# Designing a minibinder against a Bradyrhizobium response regulator

The target is a response regulator from an unclassified Bradyrhizobium, possibly just one domain of the protein.

Target sequence: MEVRHERVDEQWVLLAENDVLLRSHLAQYLRDCGYKVAEAISAYEAITILNRNHPGIEAVISNVEIAGDGFGLSQWLRHNRAGLPILLTGTAQRAADAASQLCRRGSAATASESPDILLRRIQQALANRKAANASGRA

The binder is a helical miniprotein of 93 residues.

Starting design: SRREERRRIFLIILADFYQLFQELEGEIKDELFDKLEEVYNRYKEDPEKFAEAFKELLAAYLSEELIDALIELSEDDEAFREFLRSVKEKIRQ

The site includes a target helix bearing Phe71, Gln75, Arg78 and His79, a strand around Leu88, loop residues such as Glu65 and Asp69, and the helical residue Arg94. The binder covers it mainly with its first two helices.

All structures and binding outcomes here are computed, and none has been measured. Each step modifies the incumbent, the best design so far, and is judged against it.

## The first helix, beside Glu65 and Arg94

The R8Y variant is predicted to keep the affinity of the starting design. The binder's Arg8 forms a salt bridge with the target's Glu65. Tyrosine gives that up but still rests against Glu65, and it hydrogen-bonds to the backbone of Gly90. The exchange appears roughly even, and Arg8 stays.

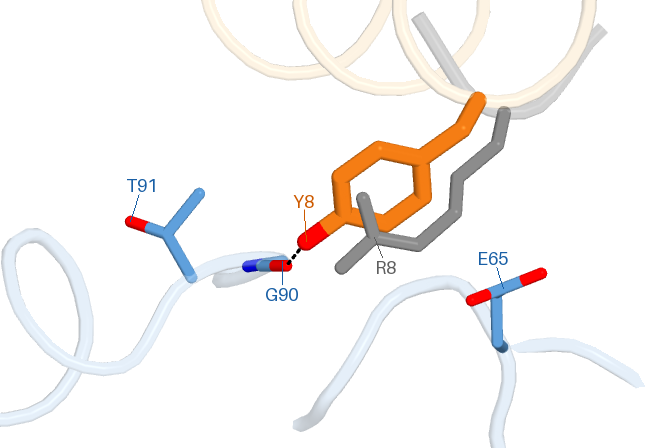
R8Y beside Glu65, Gly90 and Thr91, with the old side chain gray, the new one orange and target residues blue. In every panel, a dashed line is a polar contact in that particular model; some don't hold up in repeat predictions, and the text doesn't count them.

D16S has no appreciable predicted effect on binding. The salt bridge from the binder's Asp16 to the target's Arg94 becomes a hydrogen bond from serine, while the binder's Lys44 pairs with the target's Asp69. A neutral polar partner may be enough for Arg94. The incumbent is unchanged.

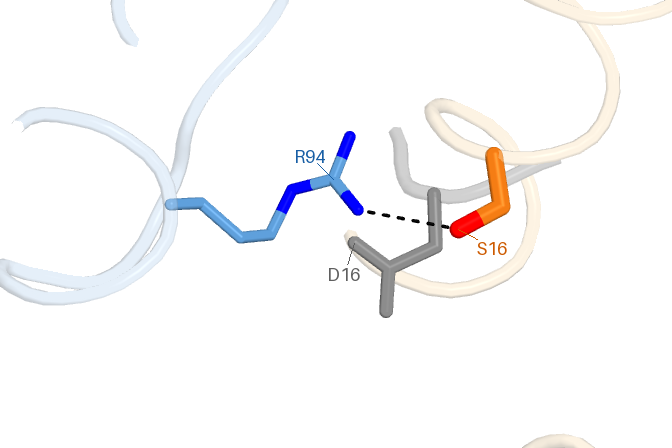
D16S with the target's Arg94.

## The second helix, along Asp69 to His79

As a result of F33L and E78P together, predicted affinity increases. Leu33 lies against the target's Arg78, as Phe33 did, while the binder's own position 78 makes no lasting contact as either glutamate or proline. The binder's Asp30 gains a salt bridge to Arg78 and its Glu37 reaches Phe71, though contacts with the target's Ile86 are lost. The smaller leucine may let the helix settle differently, but neither change can be credited alone. Both enter the incumbent.

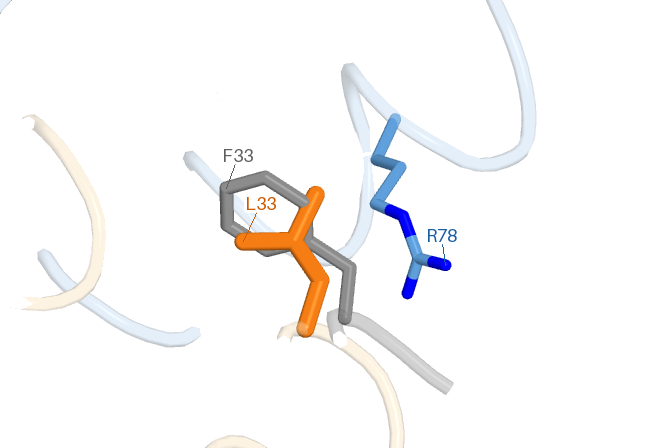
F33L with the target's Arg78.

The Y40F variant probably binds worse in the prediction. The binder's Tyr40 touches the target's Phe71 and Asp69 and hydrogen-bonds to the latter. Phenylalanine keeps only the Phe71 contact. Since the two side chains differ by just a hydroxyl, the link to Asp69 is the likely loss that matters. Tyr40 stays.

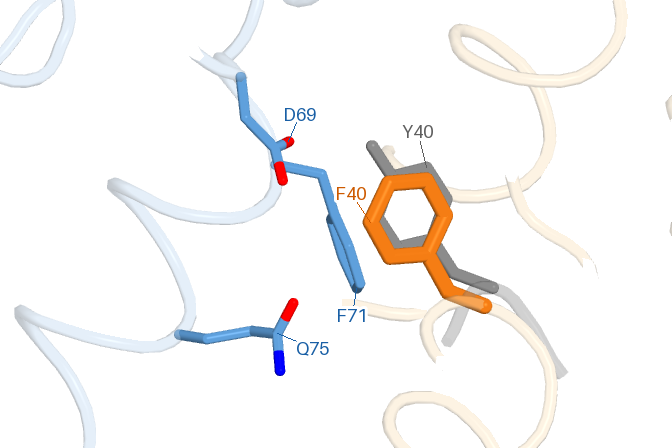
Y40F near the target's Asp69, Phe71 and Gln75.

With D34Y, the modelled association seems to deteriorate sharply. The binder's Asp34 forms a salt bridge with the target's Arg78, which tyrosine only grazes. The binder's Glu37 also loses its hydrogen bond to His79. A bulky neutral ring seems a poor substitute for a carboxylate here, and the change is dropped.

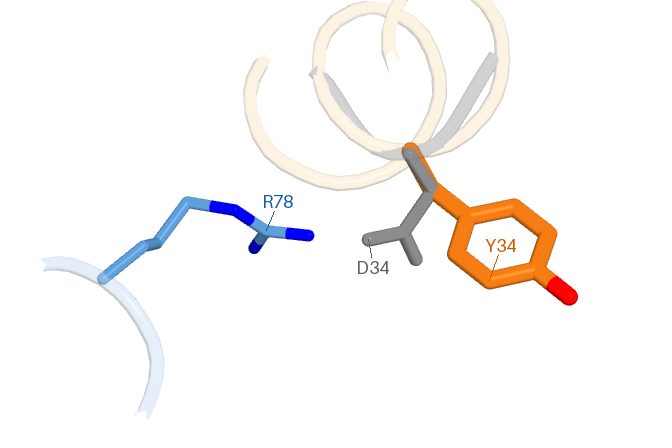
D34Y with the target's Arg78.

The variant carrying Y18S and E37A is expected to lose affinity. The binder's Tyr18 lies against the target's Phe71 and Ser74, whereas serine only brushes Phe71 and Leu88. Glu37 contacts Phe71 and Gln75, pairs with Arg78 and hydrogen-bonds to His79; alanine retains only Gln75. Both changes strip away contacts, so either could be responsible, and neither is kept.

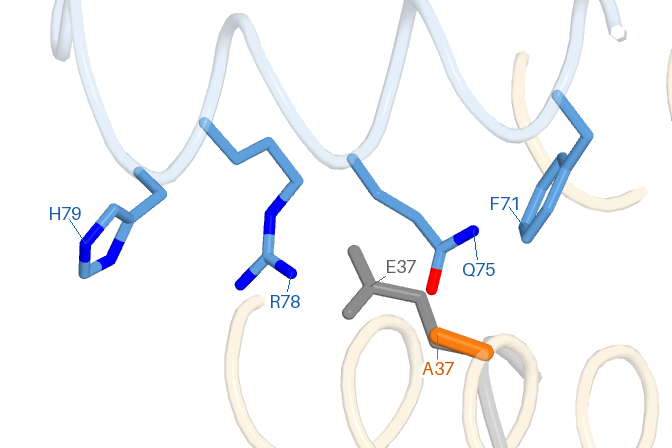
E37A facing the target's Phe71, Gln75, Arg78 and His79.

D34L is predicted to be strongly unfavorable. Leucine loses the salt bridge to the target's Arg78 and finds no lasting contact in its place, and the binder's Asn41 loses its hydrogen bond to Gln75. An aromatic and an aliphatic replacement have now both fared badly, which suggests that position 34 needs its negative charge. Asp34 stays.

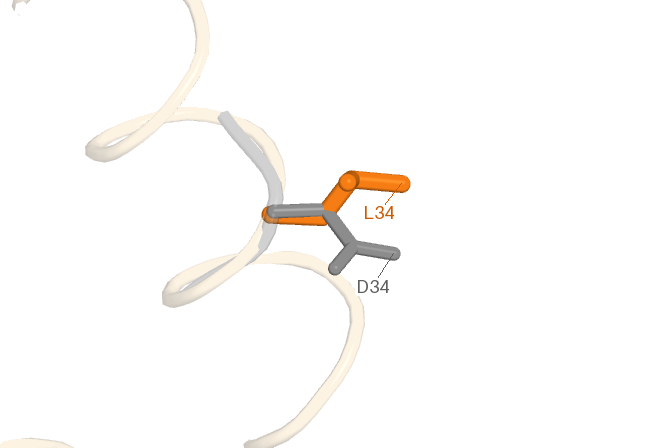
D34L, with the old binder laid onto the new pose and no target residue close enough to draw.

As a result of Y40I and N41Y, computed affinity falls steeply. Ile40 still touches the target's Phe71 but cannot hydrogen-bond to Asp69. Tyr41 gives up the asparagine's hydrogen bond to Gln75 and no longer engages the target. Losing neighboring polar anchors plausibly explains the drop, though their shares cannot be separated. The pair is discarded.

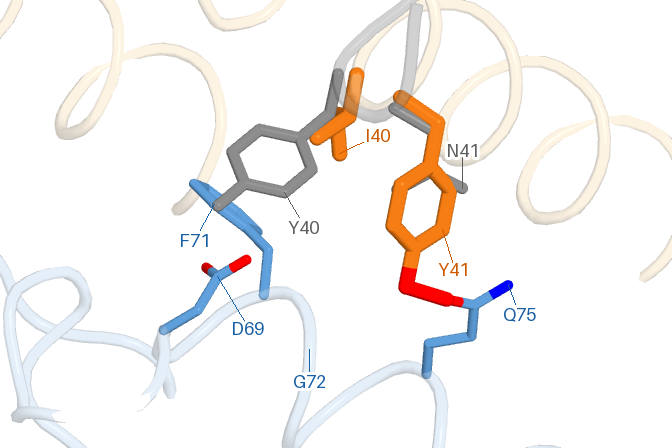
Y40I and N41Y near the target's Asp69, Phe71, Gly72 and Gln75.

The variant with L33Y and K44V probably binds far worse, by prediction. Tyr33 still lies against the target's Arg78, but Val44 cannot make the lysine's salt bridge to Asp69, and the binder's Tyr40 loosens its contact with that aspartate. The weakened hold on Asp69 is a likely cause, although extra bulk at position 33 may contribute. The incumbent stands.

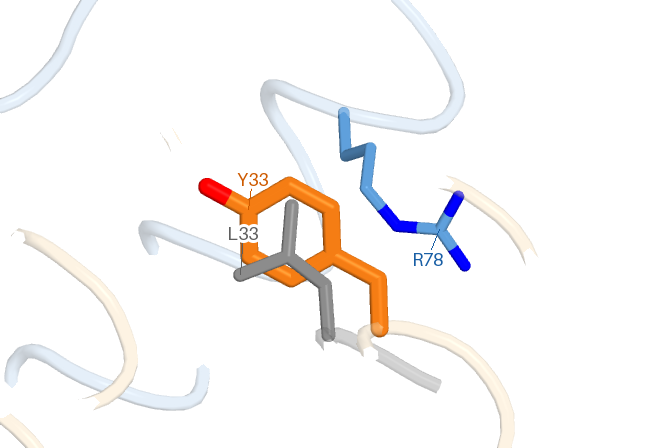
L33Y with the target's Arg78.

## The first helix, at positions 18 and 10

With Y18H, the predicted association seems to improve. Histidine keeps the tyrosine's contacts with the target's Phe71 and Ser74 and adds Leu88. Elsewhere, the binder's Leu36 reaches Phe71, and its Ile12 trades Arg94 for Thr91. A smaller ring may fit better between the target's helix and strand while still covering their hydrophobic side chains. His18 joins the incumbent.

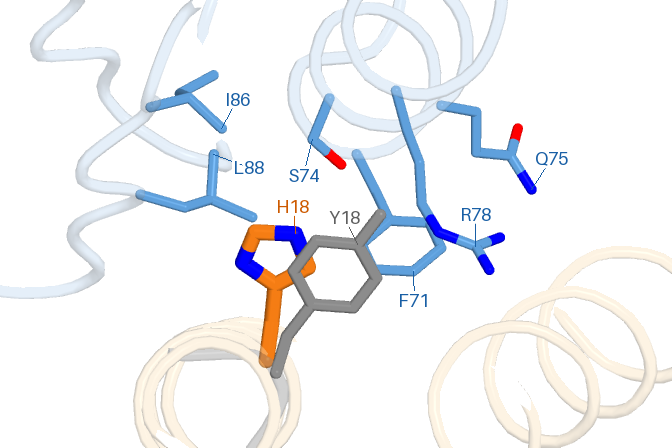
Y18H among the target's Phe71, Ser74, Gln75, Arg78, Ile86 and Leu88.

The F10M variant is predicted to gain affinity. Neither phenylalanine nor methionine at this binder position touches the target consistently, and the only difference at the interface is that His18 loses contact with the target's Ser74. The contacts do not explain the gain, which might arise from packing within the binder. Met10 is carried forward.

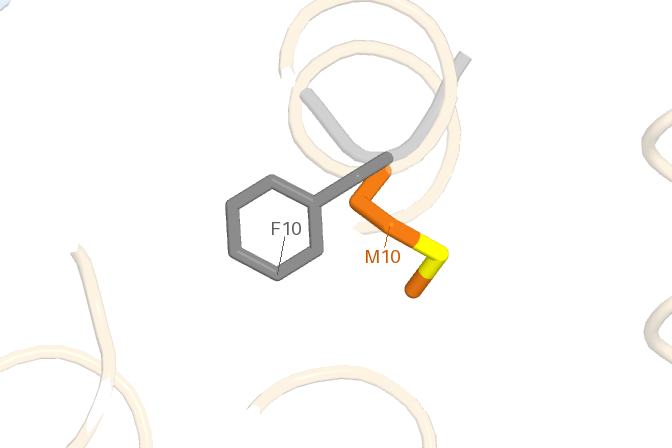
F10M, with no target residue near enough to draw.

## Both helices, around Phe71 and Arg78

L33I has essentially no effect on computed binding. Isoleucine rests against the target's Arg78 just as leucine does, and the other contacts hold. The position seems to accept either shape of medium-sized aliphatic side chain. Leu33 remains.

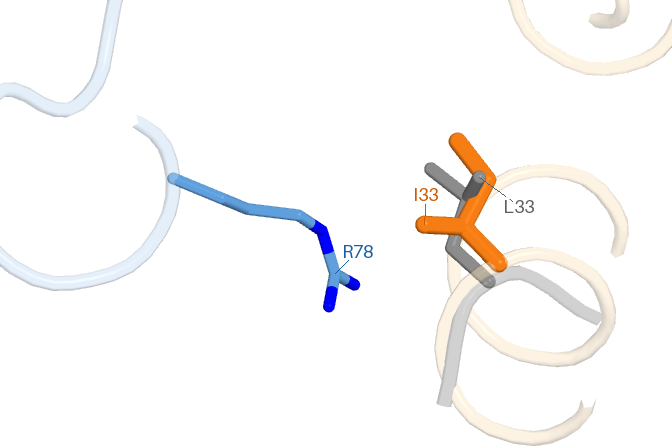
L33I with the target's Arg78.

As a result of Y40Q, predicted affinity drops sharply. Glutamine touches the target's Phe71 but loses Asp69, and the binder's Gln19 and Gln22 lose contacts with the target's strand. New bonds to Ser74 and Arg94 elsewhere do not compensate. Polarity alone seems insufficient: tyrosine's rigid ring presumably both covers Phe71 and holds a hydroxyl within reach of Asp69. Tyr40 is retained.

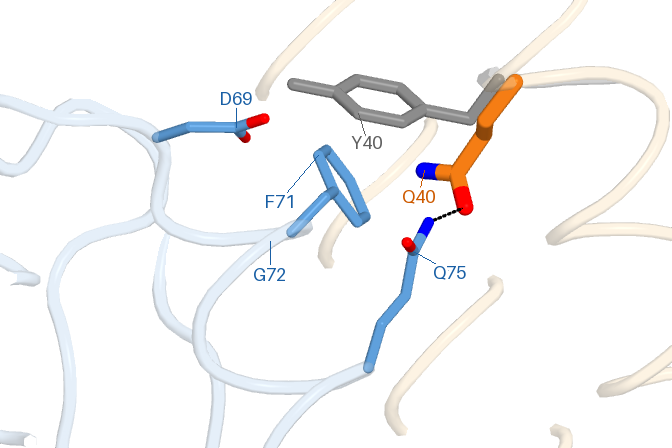
Y40Q near the target's Asp69, Phe71, Gly72 and Gln75.

The variant combining L11G and E37R probably binds far worse, according to the model. It cannot be placed reliably on the target, so its contacts are unknown. Glycine removes the side chain that met the target's Val64 and tends to destabilize helices, while arginine replaces the acid that paired with the target's Arg78 with a like charge. Either could be damaging, and both are dropped.

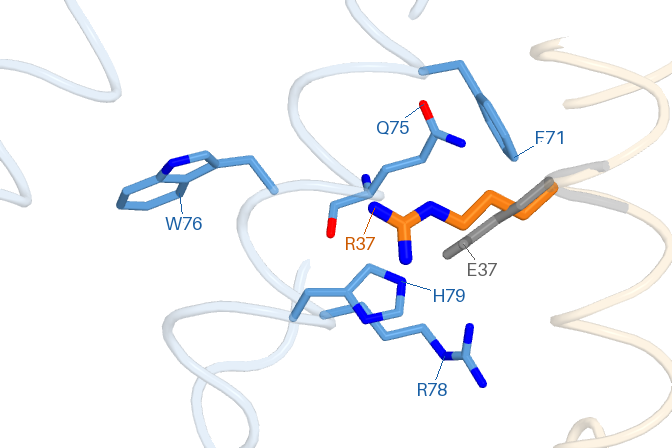
E37R, with the variant laid onto the earlier design's pose, beside the target's Phe71, Gln75, Trp76, Arg78 and His79.

With L14Y, the computed association seems to deteriorate. Tyrosine contacts the target's Phe71, as leucine does, but the binder moves on the target. Its Leu11 and Ala15 leave Val64, and its Ile12 leaves Thr91. Despite new contacts, including a salt bridge from the binder's Arg7 to Glu65, the larger ring appears to push the helix out of its fit. Leu14 stays.

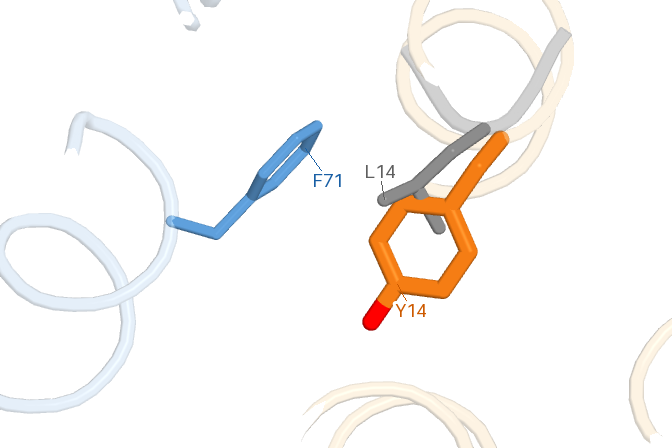
L14Y beside the target's Phe71, with the old binder laid onto the new pose.

The variant with L14I and E37D is expected to lose a great deal of affinity. Ile14 still meets the target's Phe71. Asp37 keeps Gln75 and the salt bridge to Arg78 but no longer reaches Phe71 or His79, and the binder's Gln19 loses its hold on Leu88. The shorter acid may lack the necessary reach, though isoleucine's branching could also disturb the first helix. Neither change is kept.

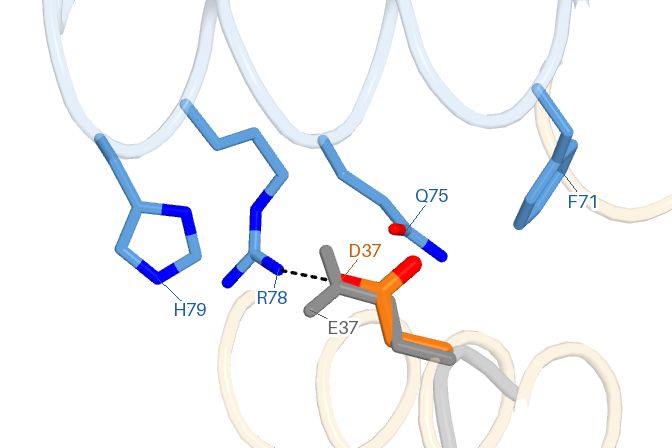
E37D facing the target's Phe71, Gln75, Arg78 and His79.

## The interface as a whole

The best design carries F10M, Y18H, F33L and E78P. It is predicted to bind far better than the starting design, with a confidently modelled interface.

Final design: SRREERRRIMLIILADFHQLFQELEGEIKDELLDKLEEVYNRYKEDPEKFAEAFKELLAAYLSEELIDALIELSEDDPAFREFLRSVKEKIRQ

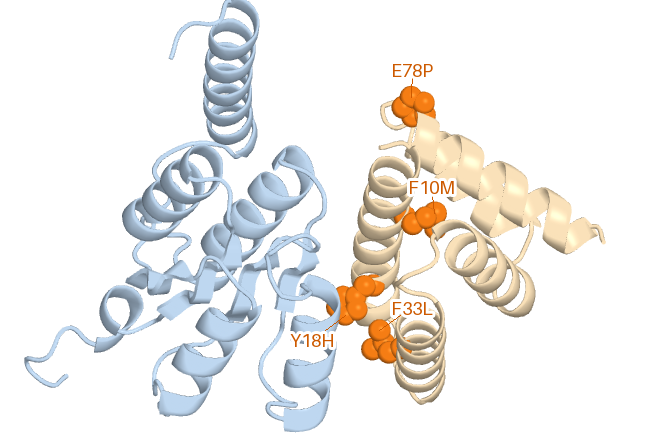
The final complex, with the target pale blue, the binder pale orange and side chains that differ from the start as orange spheres.

The predictions favor a close-fitting cover for the target's Phe71, supplied by the binder's Leu14, His18, Leu36 and Tyr40. Histidine does better than tyrosine at position 18, and leucine better than tyrosine at 14. Alongside, the binder's Leu11 and Ala15 meet Val64, while Gln19 and Gln22 hydrogen-bond to the backbone of the target's strand.

Around that center, they favor matched polar partners. The target's Arg78 pairs with the binder's Asp30, Asp34 and Glu37, with leucine or isoleucine beside it at position 33. The acid at 34 has the clearest support, since Glu37 was only altered alongside other changes. The target's Asp69 is best served by tyrosine at 40, backed by Lys44, and Gln75 by Asn41, though the evidence for those last two also comes from paired changes. Positions 8 and 16 appear more forgiving, accepting tyrosine and serine respectively.

In these models, the things to avoid are hydrophobic replacements for Asp34, a side chain at 40 that cannot reach Asp69, extra bulk at 14 and, more tentatively, shortening Glu37 or reversing its charge.